# A nanobody interface on a glutaredoxin domain-containing protein

## The target surface

The covered surface centers on an exposed β-strand, bordered by loops and by helices that carry both hydrophobic and polar side chains. It belongs to a glutaredoxin domain-containing protein from Candidatus Pacearchaeota, and the binder is a nanobody of 125 residues. All structures and binding effects described here come from evaluating modelled interfaces, and none is measured.

Target sequence: MKIALYSIPNCIHAEAFKIFLKKNNLPHKEIKINNENIHELRKLSFQDKISILKVTKSHGITIFTGFNEYSLNLNIIEHIKKYNPKIRT

Starting nanobody: QVQLVESGGGSVQAGGSLRLSCAASGYSLSNYNMGWFRQAPGKEREGVAALATRSGSTYYADSVKGRFTVSLDNAKNTVYLQMNSLKPEDTALYYCAAVPLGVITIDPERPGLYWGQGTQVTVSA

This is the structural model for those sequences.
């Protein structure tokens, strides 16, 4: 599982993503968005106002536009619990 | 409460086409993103296609790219999956799922908040 954060400067969603990832000991790559690379954000999420988290698994890709803890728990935390059942408690 | 009903499944020969429908009730599709998933007998569920309903952005699994097209009819509150050049390996039960706005996914492990009962597609050699 690979995690990439595309962070917009001064974005509350980017900070929430970082807090979630740190709390759950989840390593990630951070791509800081600027005028030179903002097109990457648009290509992935078709918008340029909100930071995104890209989660890549062997089964597929999920793009989160903005922080939603419920959706992140279902996609990431439940995945980890499925492959490491004694950790989910 | 969201309800999703898939339809349009059936039997076709290889090389044929089918159009699947996912009709939503209890909500507007513009308030959710949508995904198509499938499961063959004895296999794990896999993601097929995803649609961001407000932007029109689409994602496809590599196995169907160029053959399948997802679309939305807001007036009918319905998402379609056009399946062309069908192969026997496309044989599966096909599901649609509603996911929160802000999520675009072909990851079958967490397809979303709501999903339908599925429609069977069978492709003969």

Residues are numbered sequentially along each chain, without an antibody numbering scheme. In the starting model, CDR3 runs alongside the target strand, with backbone hydrogen bonds from binder G102, I104 and I106 to target T65, I63 and I61, respectively. Binder D107 and E109 form salt bridges with target K57, while CDR2 residue S57 rests on target F46. Each trial makes substitutions in the current lead, the best design so far, and is compared with it.

## The flanks of the paired strand

Trial 1 combines S55→G, E109→G and R110→S, and the predicted effect is negative. Glycine at 109 gives up the salt bridge to target K57 and the hydrogen bonds to H79 and Y83. Serine at 110 only grazes the target where arginine lay against L74 and N75, and position 55 loses its faint contact with F46. Binder P111 reaches target L74, but D107 and P108 lose packing. Trimming so many side chains probably leaves too little contact, and the starting design remains the lead.

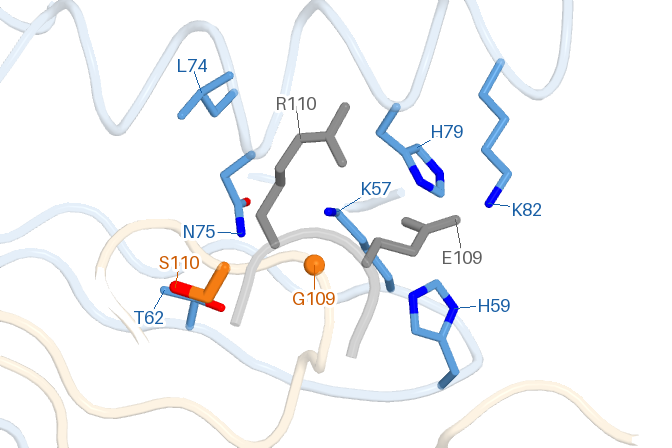
E109→G and R110→S near target K57, H59, N75 and H79, with old side chains in gray, new ones in orange and target residues in blue. Each close-up shows one of several predicted models, with close polar atoms joined by dashes; the text follows the consensus of the predictions, so the two can differ.

In trial 2, G102→R is computed to be essentially neutral. The backbone hydrogen bond to target T65 persists, and the arginine adds packing on the same residue. The site evidently has room for a long side chain without rewarding this one, so the lead is unchanged.

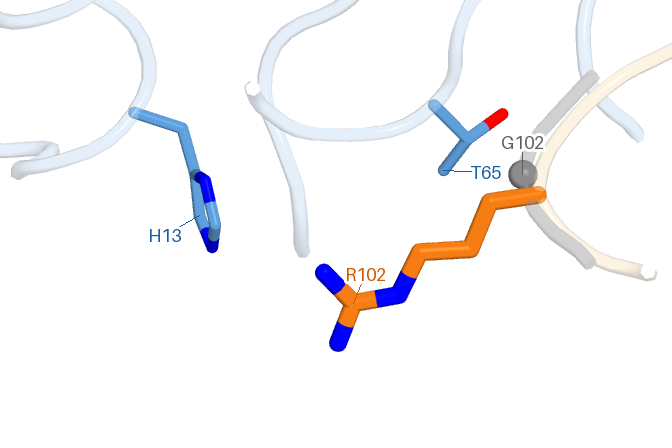
G102→R with target H13 and T65.

Trial 3 introduces A52→S, S55→Y and G102→D, which together are predicted to stabilize the complex. The tyrosine ring reaches target Q47 and T65, whereas serine only brushed F46. Aspartate keeps the backbone bond to T65, lies against target N68 and hydrogen-bonds to S71. Position 52 makes no lasting contact in either form, while binder S57 and I106 gain packing on target S45 and G60. The broader contact plausibly explains the gain, although no single substitution can be credited. All three are carried forward.

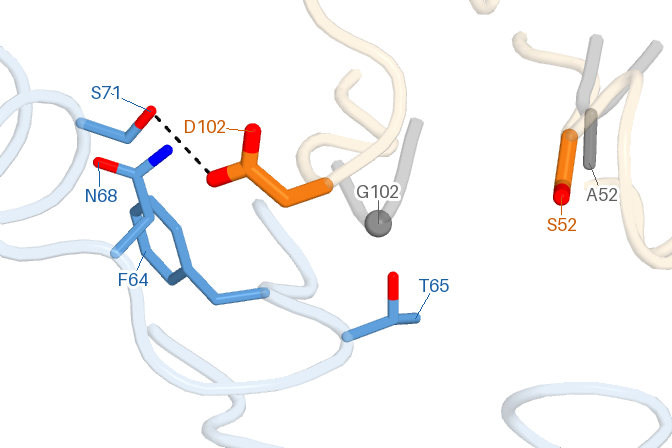
G102→D and A52→S with target F64, T65, N68 and S71.

## CDR2 and the strand isoleucines

The predicted effect of Y59→L, in trial 4, is positive. Tyrosine packed on target L44 and I63 and hydrogen-bonded to the L44 backbone. Leucine exchanges these contacts for packing on target I61, and binder Y55 slips off T65. A gain despite the lost hydrogen bond suggests that a compact aliphatic side chain fits this hydrophobic spot better than an aromatic ring. This variant becomes the current lead.

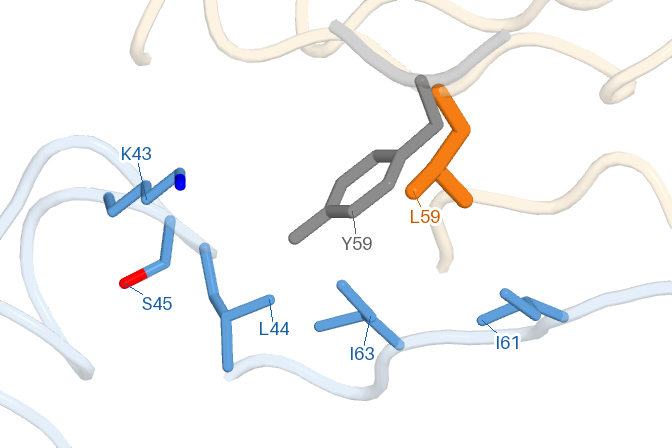
Y59→L with target L44, I61 and I63.

Trial 5, with Y55→F, L59→M and L101→E, is computed to be strongly unfavorable. Phenylalanine touches target Q47 and T65, and methionine spans I61 and I63, so local packing does not explain the result. Glutamate at 101 loses the leucine's slight contact with T65 and adds a charge with no steady partner. Farther away, binder D107 and E109 lose hydrogen bonds to target N75 and H79. These losses may contribute, but the cause is unresolved, and the lead stays as it is.

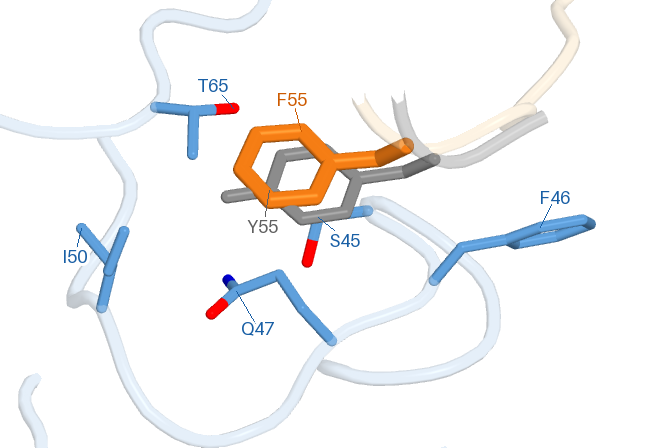
Y55→F with target F46, Q47 and T65.

## Contacts along the strand and adjoining helix

In trial 6, P100→D, T105→V and R110→L are predicted to destabilize the complex severely. No reliable binding pose emerges, so only the former contacts can be described. Binder T105 hydrogen-bonded to target T62 and the I61 backbone, P100 grazed S71, and R110 lay on L74 and N75. Valine resembles threonine in shape but has no hydroxyl, and removing the proline may also loosen the loop. None of the three is kept.

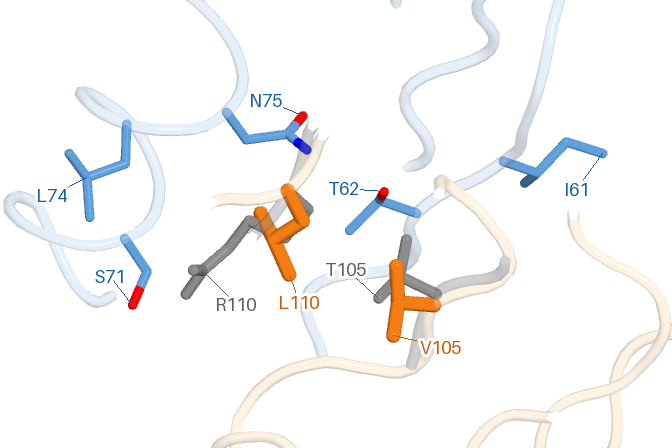
T105→V and R110→L with target I61, T62, L74 and N75.

For Y55→R, D107→E and P108→K in trial 7, the predicted effect is strongly negative, and the nanobody cannot be placed with confidence. In the lead, Y55 meets target Q47, D107 engages K57 and N75, and P108 rests on H59. Glutamate preserves the charge but changes its reach, while lysine replaces a rigid ring with a positive charge near target K57. Either could disturb this part of CDR3, and the set is discarded.

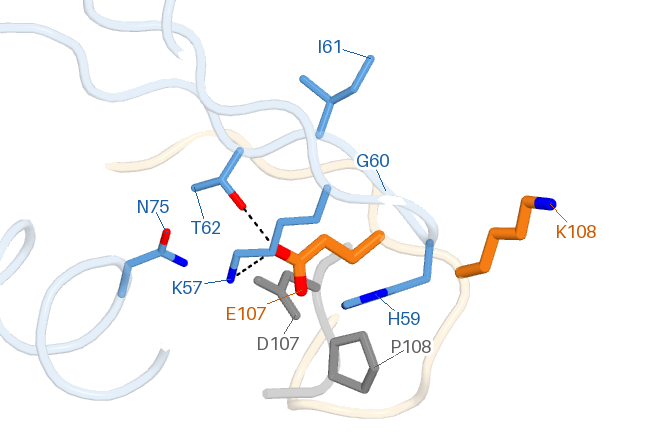
D107→E and P108→K with target K57, H59 and N75.

Trial 8 makes the single substitution L59→W, which is computed to be highly unfavorable. Leucine sat against target I61, whereas the tryptophan variant has no dependable pose. The indole is probably too bulky for the site, consistent with the earlier preference for leucine over tyrosine. Leucine is retained.

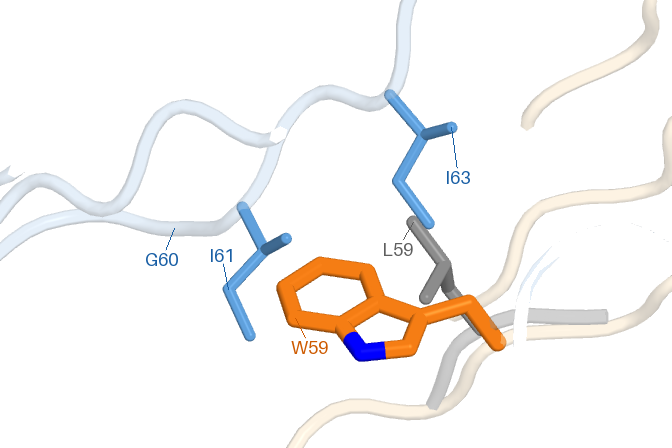
L59→W, laid onto the earlier design's pose, with target G60, I61 and I63.

Trial 9 brings together E109→R, R110→A and L113→A, and the set is predicted to stabilize the complex. Glutamate had salt bridges to target K57 and K82 and hydrogen bonds to H79 and Y83. Arginine instead hydrogen-bonds to target H59 and packs on H59 and Y83. Alanine at 110 makes only glancing contact with N75, but binder P111 now settles onto target L74 and N75, and Y55 regains T65. Position 113 has no steady contact before or after.

The new packing appears to outweigh the lost salt bridges, as well as the hydrogen bonds lost from binder D102 to target N68 and from D107 to N75. The individual contributions cannot be separated, and all three substitutions enter the current lead.

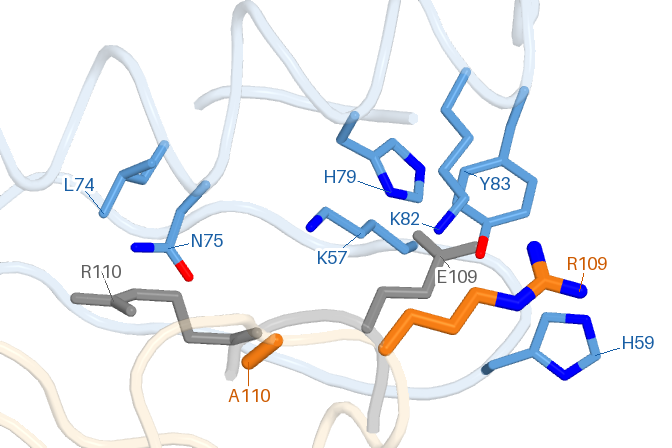
E109→R and R110→A with target K57, H59, L74, N75, K82 and Y83.

With L59→V, D102→P and P111→G, trial 10 has a negative predicted effect. The shorter valine hardly reaches target I61 and I63, both of which leucine packs against in the lead. Proline at 102 preserves the backbone bond to T65 and packs on T65 and N68, but cannot hydrogen-bond to S71. Glycine at 111 trades packing on L74 and N75 for a backbone bond to N75, and binder D107 leaves target G60. Thinner packing is a plausible cause, and the lead is kept.

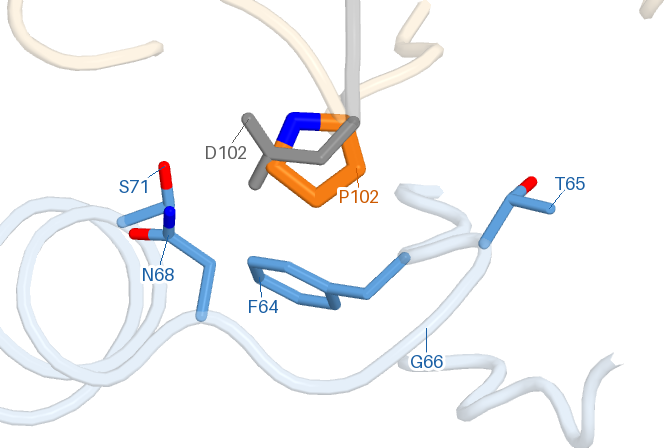
D102→P with target T65, N68 and S71.

Trial 11 tests Y55→I, D107→S and R109→I, a combination predicted to destabilize the complex greatly. The modelling finds no convincing pose. Serine cannot reproduce the salt bridge from D107 to target K57, and isoleucine cannot supply the hydrogen bond from R109 to H59. The ring that covered target Q47 and T65 is also gone. Any of these losses could matter, and the variant is dropped.

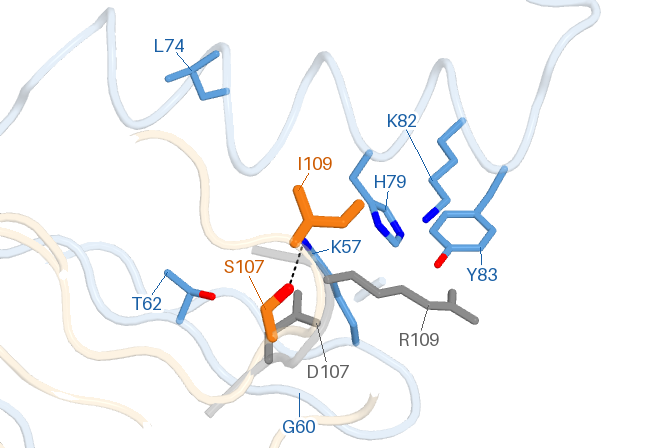
D107→S and R109→I with target K57, H79, K82 and Y83.

In trial 12, L59→E alone is computed to be unfavorable. Glutamate still touches target I63 but loses I61. A carboxylate beside these isoleucines probably sheds water without finding a compensating partner, so leucine stays.

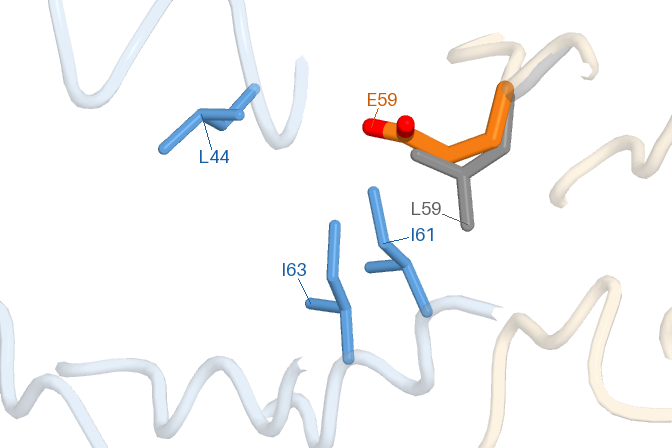
L59→E with target L44, I61 and I63.

## The CDR3 strand and its ends

Trial 13 makes I104→M, T105→H and I106→S, with a large negative predicted effect. No trustworthy pose is obtained. The original residues pair with the target backbone at I63 and I61, with T105 also bonding to T62 and I106 packing on I61. All three are β-branched and favor an extended chain, so replacing them together may undermine the pairing itself. The lead is unchanged.

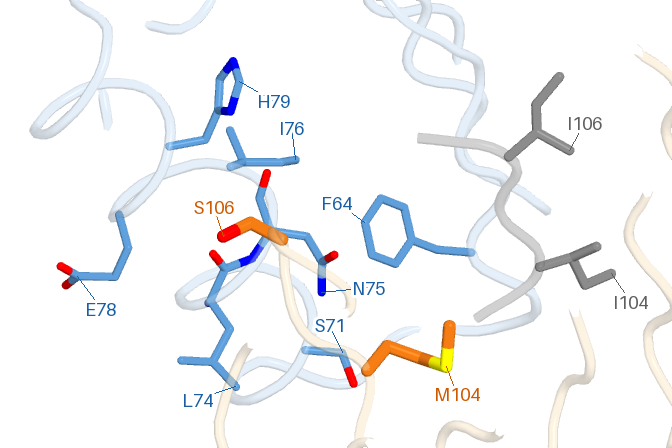
I106→S and I104→M, laid onto the earlier design's pose, with target F64, L74 and N75.

The substitutions of trial 14, V103→A, I104→F and D107→R, are computed to be strongly unfavorable, and the binding mode is left undefined. Alanine shortens the side chain that packed on target F64, and phenylalanine adds bulk to the strand where it pairs with I63. Arginine puts a positive charge where aspartate paired with target K57. Repulsion is a reasonable suspect, though it is not tested separately, and the set is rejected.

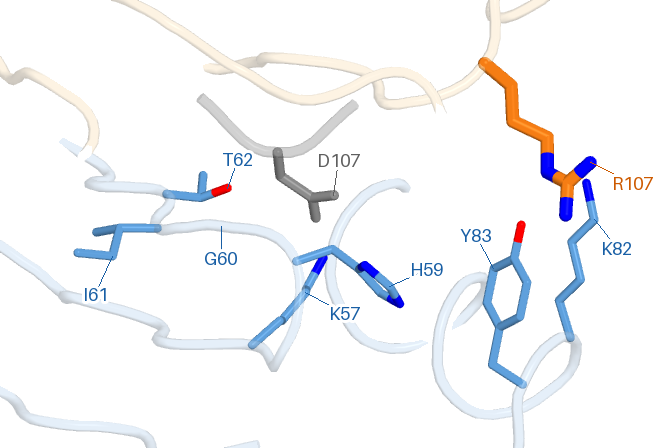
D107→R, laid onto the earlier design's pose, with target K57, H59 and G60.

R109→W, in trial 15, is predicted to destabilize the complex. Tryptophan packs on target H59 but loses both the hydrogen bond to it and the contact with Y83. The long, flexible arginine seems better able to span these two rings, and it is retained.

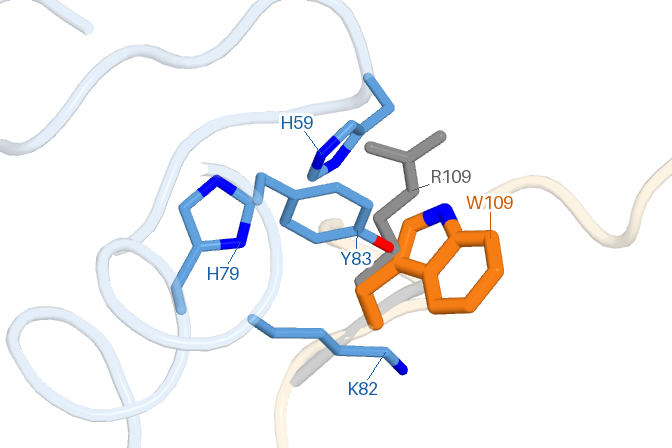
R109→W with target H59, H79, K82 and Y83.

In trial 16, D102→H is predicted to leave stability about the same. Histidine keeps the backbone bond to target T65, the packing on N68 and the hydrogen bond to S71. It adds packing on S71, while binder Y55 loses T65. A negative charge therefore appears unnecessary here, and the lead keeps its aspartate.

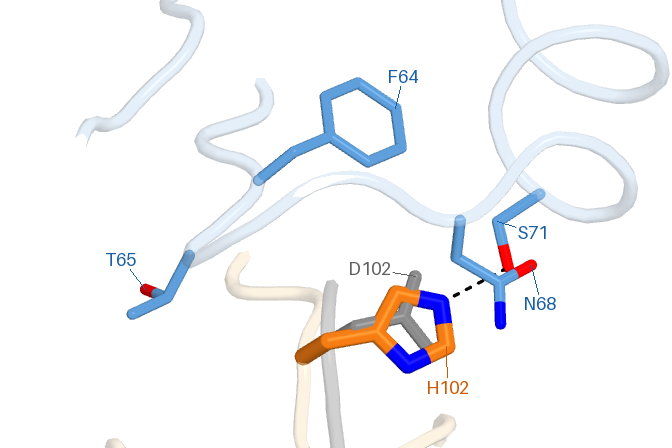
D102→H with target T65, N68 and S71.

## The complete interface

The best design overall is that of trial 9, which carries A52→S, S55→Y, Y59→L, G102→D, E109→R, R110→A and L113→A. Its interface is modelled with confidence and is computed to be far more favorable than that of the starting nanobody.

Final nanobody: QVQLVESGGGSVQAGGSLRLSCAASGYSLSNYNMGWFRQAPGKEREGVAALSTRYGSTLYADSVKGRFTVSLDNAKNTVYLQMNSLKPEDTALYYCAAVPLDVITIDPRAPGAYWGQGTQVTVSA

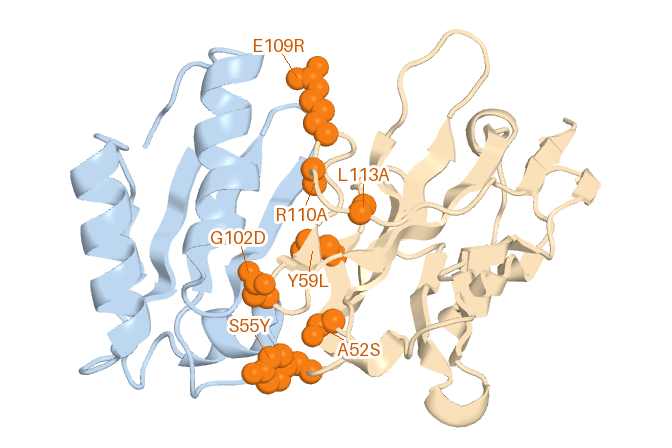
The whole final complex, with the target in pale blue, the binder in pale orange and side chains that differ from the start as orange spheres.

The predictions favor a binder that pairs an extended CDR3 with the target strand from I61 to T65. The preferred designs keep β-branched residues at binder positions 103 to 106, including a threonine facing target T62, followed by D107 against K57 and P108 against H59. Every trial altering this stretch loses a reliable pose, although each changes several residues at once. Position 102 is more tolerant, keeping its backbone bond with varied side chains.

Around this core, the clearest predicted preference is for leucine at binder position 59, against target I61 and I63, where aromatic bulk and negative charge are best avoided. Arginine is favored over tryptophan at 109, between target H59 and Y83. Tyrosine at 55 over target Q47 and T65, and alanine at 110 with P111 on target L74 and N75, are supported only as parts of combinations. Overall, the models favor intact strand pairing flanked by side chains that fit closely, with no reward for size alone.